# A minibinder against a Paenibacillus HPr domain-containing protein

This site on the HPr domain-containing protein from Paenibacillus mixes two kinds of chemistry. Exposed leucines and isoleucines lie beside glutamine, asparagine and serine side chains and a short polar loop. A binder has to cover the hydrocarbon without stripping the neighbouring polar groups of hydrogen-bond partners.

Target sequence, possibly one domain of the protein: MRVHEFIVQSDYDQQELIQISNLASSFISQIIITYTDPNDNEHVIDVKSLLGMILQPINAGTRIRLSTRGKDELEALETLIDCFSRVQGLEAEH

Starting minibinder, 65 residues: SHPREGASPEEMEAFYRYAFGQAREFKRANGGDRRAADRVRAEALEAAPEARDTIERIYREIVLN

All structures and outcomes here are computed: a model's prediction, not an assay, decides each comparison. Every design is made from the best one so far, the incumbent, and judged against it.

## The binder's helices and N-terminal loop

The first design combines A19F and R39I. Binder A19, in helix 1, only grazes target L51 and I54. Binder R39, in helix 2, hydrogen-bonds to target N22, S25 and the K48 backbone, and rests against L50. Against the incumbent, the pair likely loses on binding. The model cannot place the variant with confidence, so its contacts are unknown. Crowding at position 19 and lost polarity at 39 are both plausible causes, and neither edit is kept.

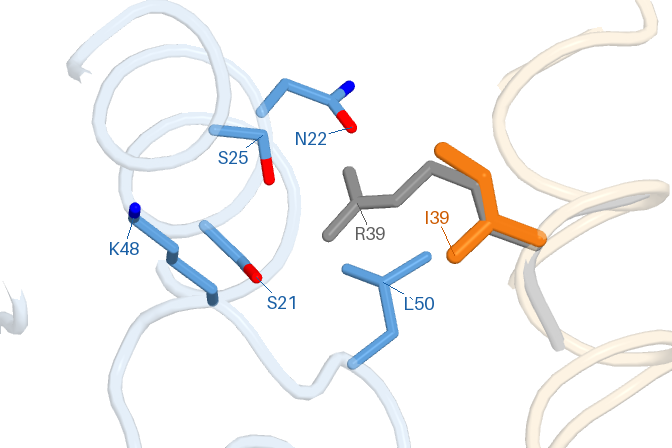
R39I, laid onto the earlier design's pose, with the old side chain gray, the new one orange, and target S21, N22, S25, K48 and L50 blue. Each close-up shows one of several predicted models, with close polar atoms joined by dashes; some don't hold up in repeat predictions, and the text doesn't count them.

R39M alone replaces the same arginine, which spans target N22, S25, K48 and L50. If you make this edit, predicted binding goes down, and no reliable pose emerges. Methionine is long and flexible but largely nonpolar, which suggests that reach alone is not enough beside this polar patch.

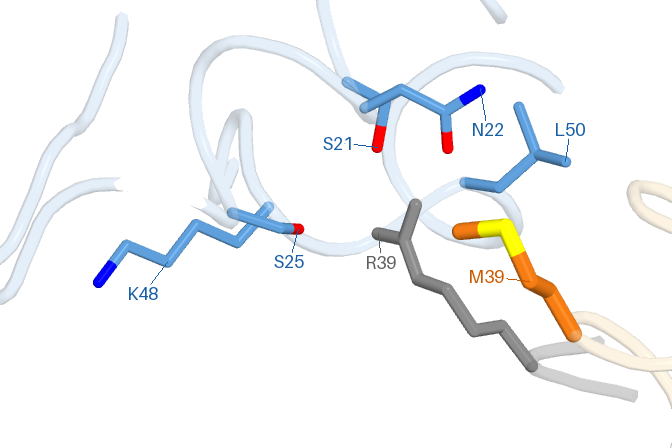
R39M beside target S21, N22, S25, K48 and L50.

R4F changes an arginine in the binder's N-terminal loop that has no lasting contact with the target. With this edit, the binder's modelled hold tightens. F4 lies against target L51 and L55, and binder P3 now reaches L55 as well. The ring probably helps by shielding exposed leucines from water, a job that suits a charged side chain poorly. R4F is carried forward.

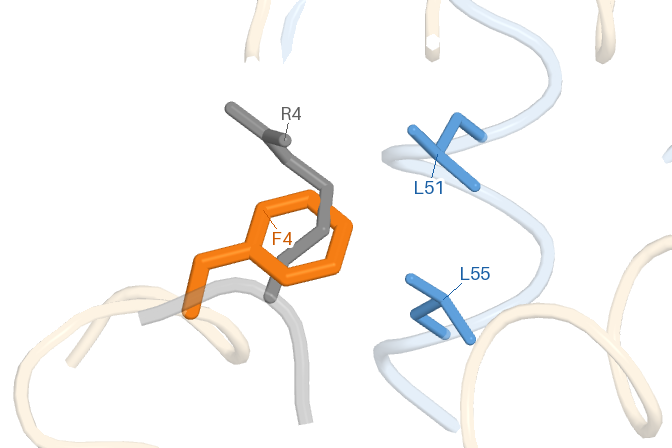
R4F with target L51 and L55.

## The target's loop and the helices beside it

E25D and E43K come together. Binder E25, in helix 1, just brushes target Q15. Binder E43, in helix 2, sits against target S49 and L51 and hydrogen-bonds to S49 and the backbone of L50 and L51. Against the incumbent, this design likely loses heavily on binding, and its placement is uncertain. The lysine is the natural suspect, since it cannot accept hydrogen bonds from backbone amides, but the pair does not separate the two edits.

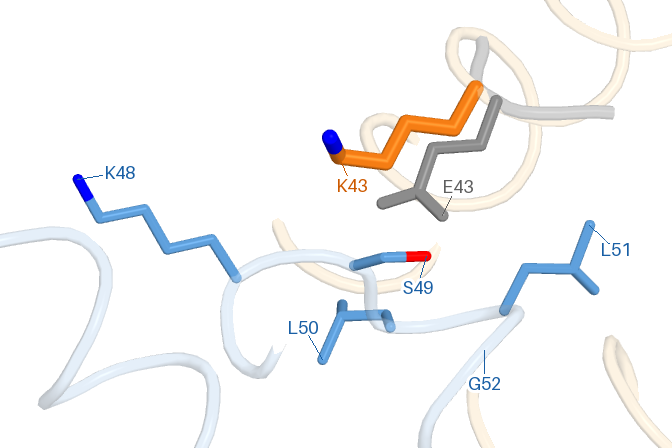
E43K, laid onto the earlier design's pose, with target K48, S49, L50, L51 and G52.

E43T changes only that glutamate, the partner of target S49 and the L50 and L51 backbone. If you make it, expected binding drops steeply. The model finds no dependable pose. Threonine can form hydrogen bonds, but it is short and neutral, so the site seems to need more than polarity. The incumbent keeps E43.

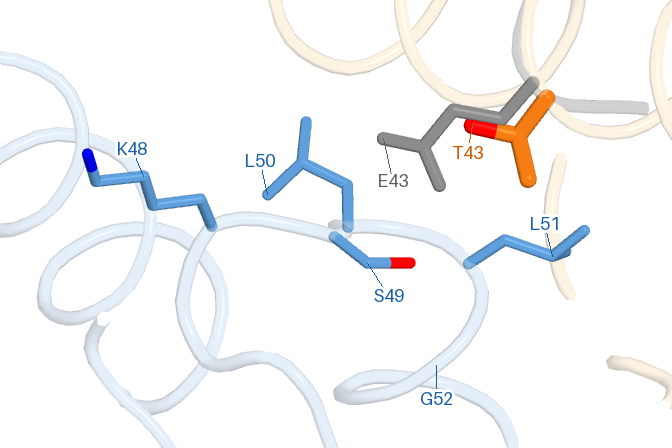
E43T, superposed on the earlier design's pose, near target K48, S49, L50, L51 and G52.

F26Y adds a hydroxyl to a helix 1 residue that lies on target I18 and Q19 and shares a backbone hydrogen bond with Q15. With it, the predicted hold is about unchanged. Y26 retains the Q15 and I18 contacts, leaves Q19 and hydrogen-bonds to target N22. Elsewhere, binder F15 gains target L51, while binder F4 loses L51 and P3 loses L55. These gains and losses may cancel, and F26 stays.

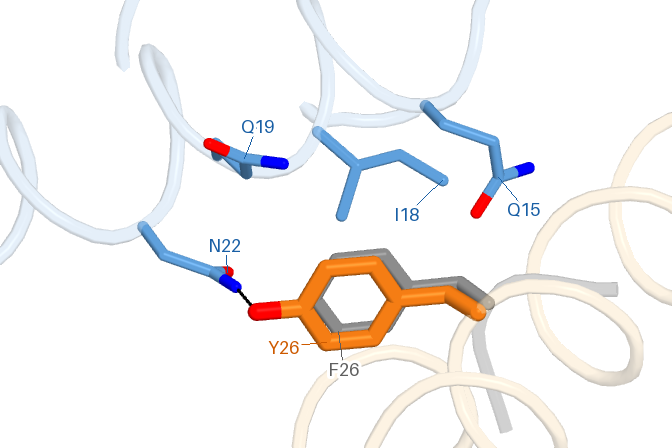
F26Y among target Q15, I18, Q19 and N22.

The next design pairs F4Y with A23K. Binder F4 covers target L51 and L55, while A23, in helix 1, scarcely reaches target I18. Against the incumbent, the pair likely loses by a wide margin, with no trustworthy pose to inspect. Both edits bring polar groups toward hydrocarbon, where shedding water would be costly, though either could account for the loss.

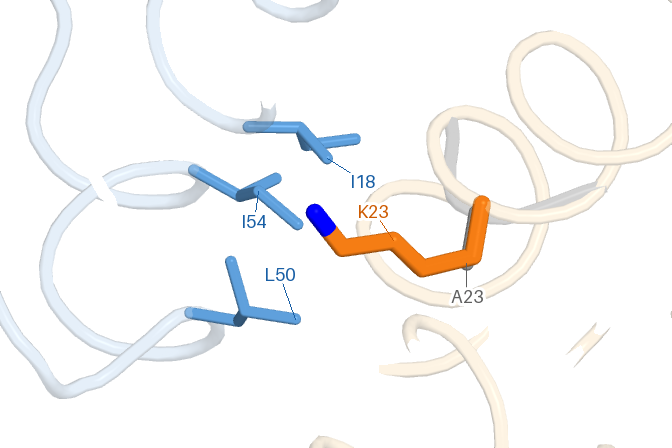
A23K, laid onto the earlier design's pose, with target I18, L50 and I54.

R39P removes the binder arginine's hydrogen bonds to target N22, S25 and K48, along with the side chain that meets L50. If you make this edit, computed binding falls sharply. The model cannot settle on a complex. Proline offers the polar patch no side-chain partner and, lacking a backbone NH, may also distort helix 2. The incumbent still carries only R4F.

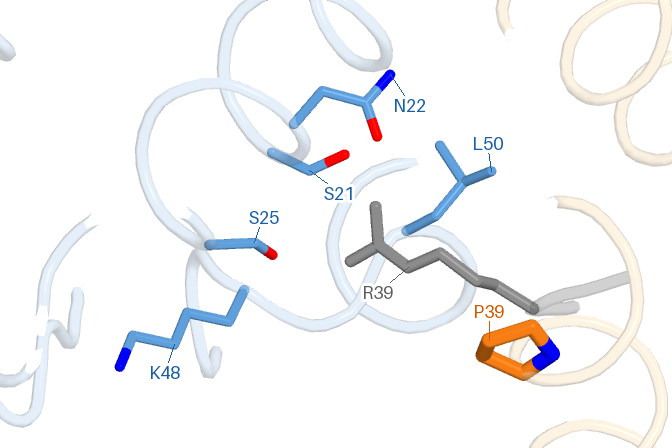
R39P with target S21, N22, S25, K48 and L50.

Y16L changes a helix 1 tyrosine that makes no consistent contact with the target. With this edit, the predicted hold tightens. L16 makes no such contact either, although binder P3 picks up target L51. The contacts do not really explain the gain; an indirect effect on how the binder's loop and helices sit is possible. Y16L joins R4F in the incumbent.

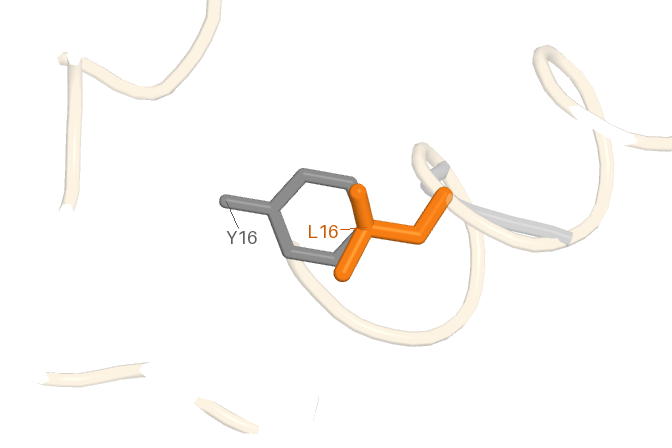
Y16L, with no target residue close enough to be drawn.

## Binder helix 2 along target L50

R39L replaces an arginine that, in this incumbent, hydrogen-bonds to target S21, N22, S25 and the K48 backbone and leans on L50. Against the incumbent, it likely loses badly on binding. L39 still touches L50, but the hydrogen bonds are gone. As with methionine, a nonpolar side chain may cover the target's polar groups without offering them anything in return.

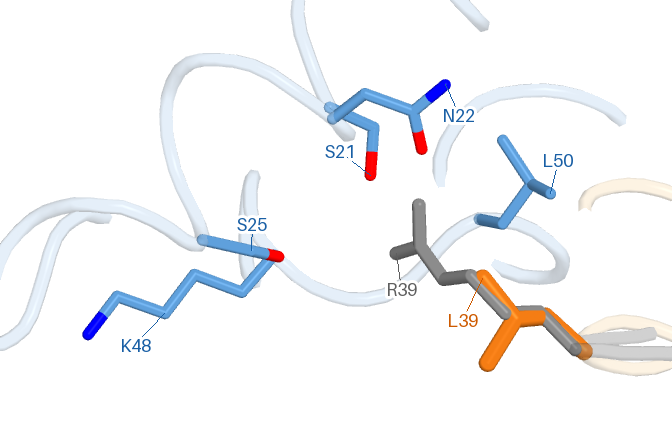
R39L facing target S21, N22, S25, K48 and L50.

A36L and V40K alter successive turns of helix 2. Binder A36 makes only glancing contact with target I18 and L50, while V40 nestles against L50 and L51. If you make both edits, predicted binding goes far down, and the pose becomes unreliable. A lysine charge pressed against leucines is a plausible cause, but a poor fit of L36 cannot be excluded.

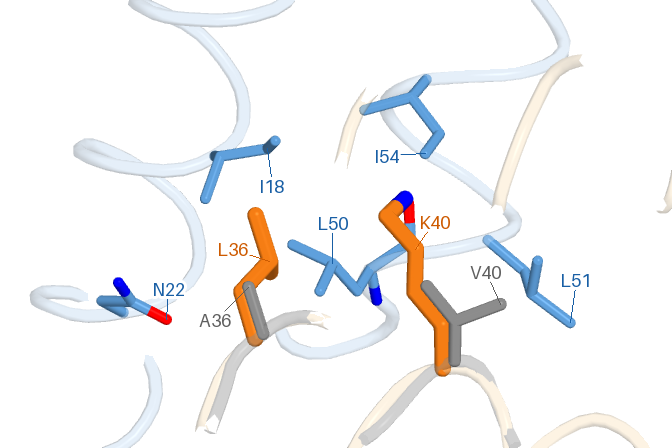
V40K and A36L, laid onto the earlier design's pose, with target I18, N22, L50, L51 and I54.

R39E reverses the charge of the residue that bonds to target S21, N22, S25 and K48 and touches L50. With it, the modelled hold is essentially unchanged. E39 keeps only the L50 contact, while binder V40 comes away from target L50 and L51, and E43 no longer packs against L50. The contacts do not account for the tie, but it suggests that arginine's particular hydrogen bonds are dispensable. A long, charged, easily hydrated side chain may be what matters. The incumbent retains R39.

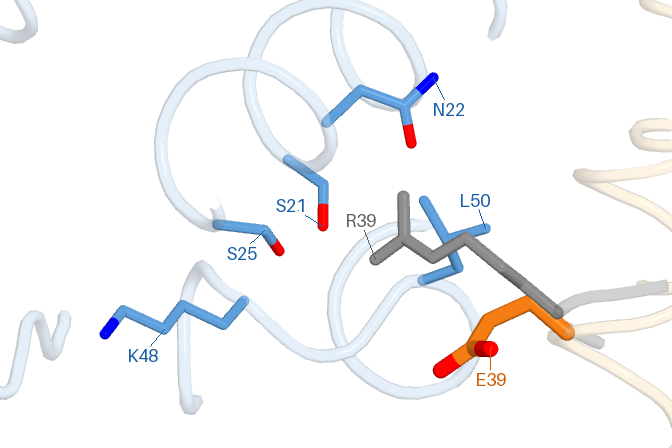
R39E near target S21, N22, S25, K48 and L50.

E43L replaces the binder glutamate that both lies against and hydrogen-bonds to target S49, L50 and L51. Against the incumbent, it likely loses a great deal of binding. No convincing pose results. Despite the target leucines nearby, this position apparently serves their backbone, to which a hydrocarbon side chain cannot hydrogen-bond.

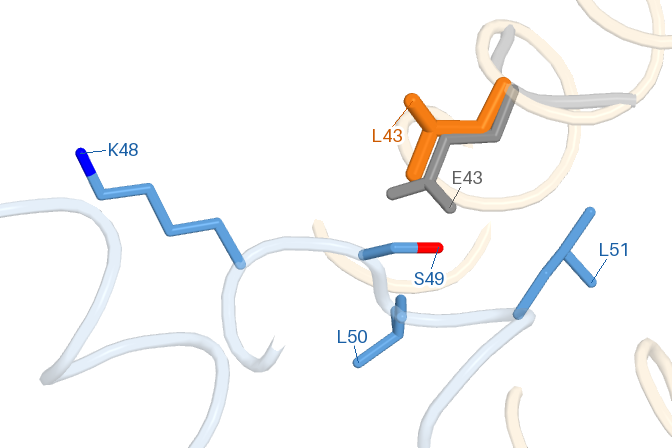
E43L, superposed on the earlier design's pose, with target K48, S49, L50 and L51.

A36P changes the alanine near the start of helix 2 that skims target I18 and L50. If you make it, expected binding stays about where it is. P36 settles against target I18. Proline is often tolerated in a helix's first turn, which may explain the contrast with R39P farther along. The edit is not carried forward.

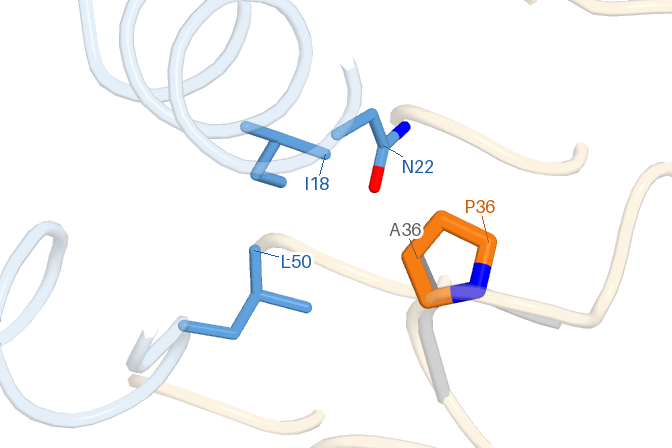
A36P beside target I18, N22 and L50.

E43D shortens by one carbon the side chain that bonds to target S49 and the L50 and L51 backbone. With this edit, the predicted hold loosens. D43 preserves the backbone hydrogen bonds and still rests on L51, but it loses S49 and its packing against L50. Binder V40 also loses target L51. The penalty is milder than for threonine or leucine, suggesting that the carboxylate does much of the work and glutamate's length completes the fit.

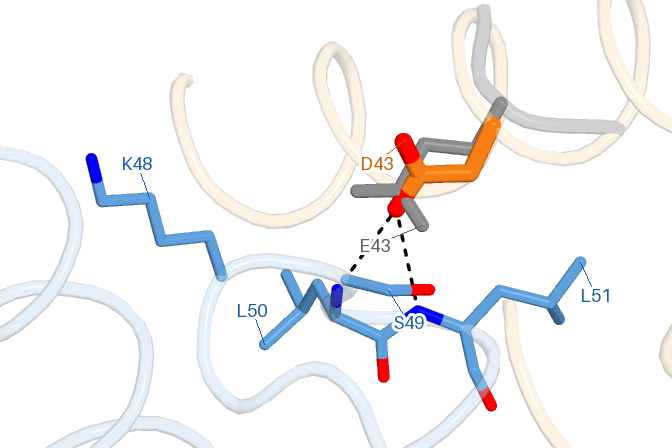
E43D with target K48, S49, L50 and L51.

## The face formed by binder helices 1 and 2

A19M and A23I enlarge two helix 1 alanines. Binder A19 lightly touches target L51, I54 and L55, and A23 grazes target I18. Against the incumbent, the pair likely loses heavily on binding. Yet M19 meets target L50, L51 and I54, I23 meets L50, and binder F15 gains L51. Meanwhile, binder R39 and E43 stop packing against L50. The added bulk may displace helix 2 from its seat, although neither edit is tested alone. Both alanines stay.

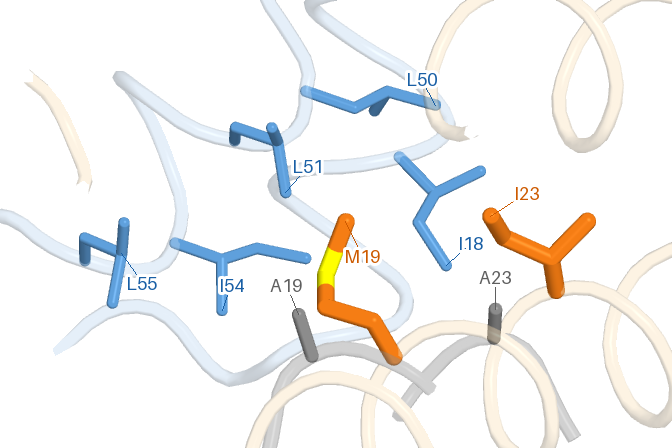
A19M and A23I with target I18, L50, L51, I54 and L55.

Y18I and A36I place one edit in each helix. Binder Y18 lies against target Q14 and hydrogen-bonds to it, while A36 hardly reaches target I18 and L50. With both edits, the computed hold tightens. Binder I18 now contacts target L55, and I36 fits against target I18, N22 and L50. Binder F26 gives up target Q19, and R39 loses its bond to the K48 backbone. Better hydrophobic coverage probably outweighs those losses, but the credit belongs to the pair. Both edits enter the incumbent.

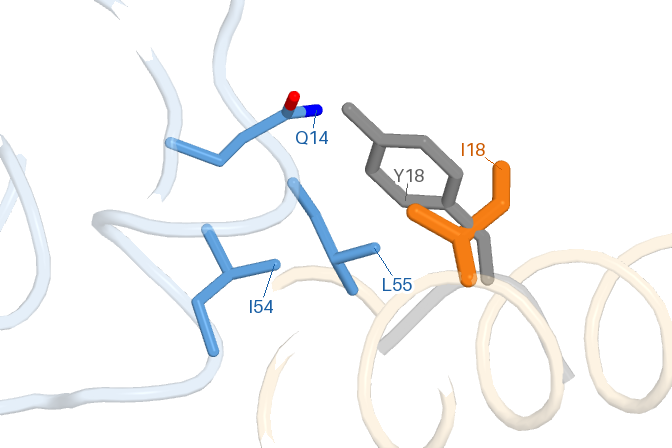
Y18I with target Q14, I54 and L55.

E43Y puts an aromatic ring in place of the glutamate that engages target S49 and the L50 and L51 backbone. If you make it, predicted binding goes down sharply, and the model has no firm placement for the binder. A bulky, neutral phenol probably cannot reproduce the carboxylate's hydrogen bonds. The edit is dropped.

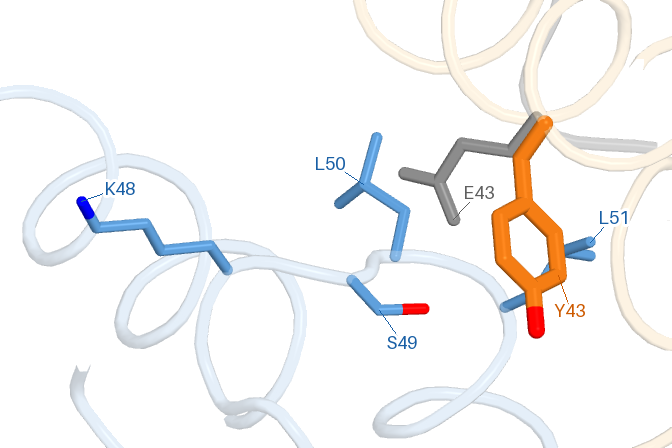
E43Y, laid onto the earlier design's pose, near target K48, S49, L50 and L51.

## The whole interface

The best design carries R4F, Y16L, Y18I and A36I. It is predicted to bind far better than the start, and its interface is modelled with confidence.

Final sequence: SHPFEGASPEEMEAFLRIAFGQAREFKRANGGDRRIADRVRAEALEAAPEARDTIERIYREIVLN

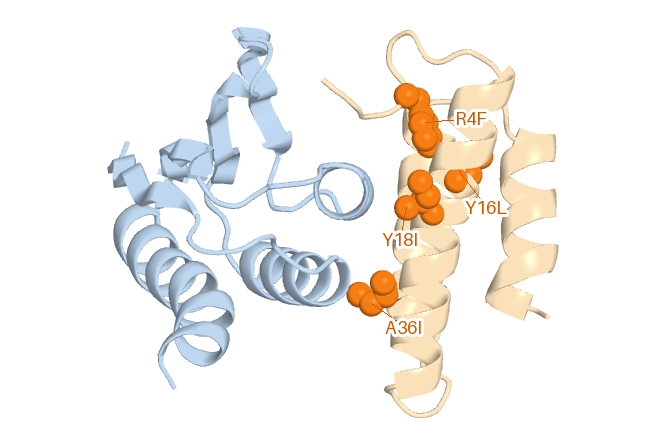
The final complex, with the target pale blue, the binder pale orange and the side chains that differ from the start as orange spheres.

The predictions favor glutamate at binder position 43, hydrogen-bonded to target S49 and the L50 and L51 backbone; even aspartate falls short. At binder position 39, beside target N22 and S25, they favor a long charged side chain, with arginine and glutamate about equal.

Around these polar positions, they favor hydrophobic cover. Binder P3 and F4 lie on target L51, binder F15 and I18 on target L55, binder F26 and I36 on target I18, and binder I36 and V40 on target L50. Among these, only F4 has a gain traced to a single edit, and tyrosine does about as well as phenylalanine at 26. Binder Q22, never varied, bonds to target Q15 and touches Q14 and I54. Away from the contact surface, leucine is preferred to tyrosine at 16.

The predictions argue against replacing E43 and against nonpolar residues or proline at 39. On the weaker evidence of paired edits, they also discourage lysine at 23 or 40 and enlarging A19 and A23 together, even when that adds contacts.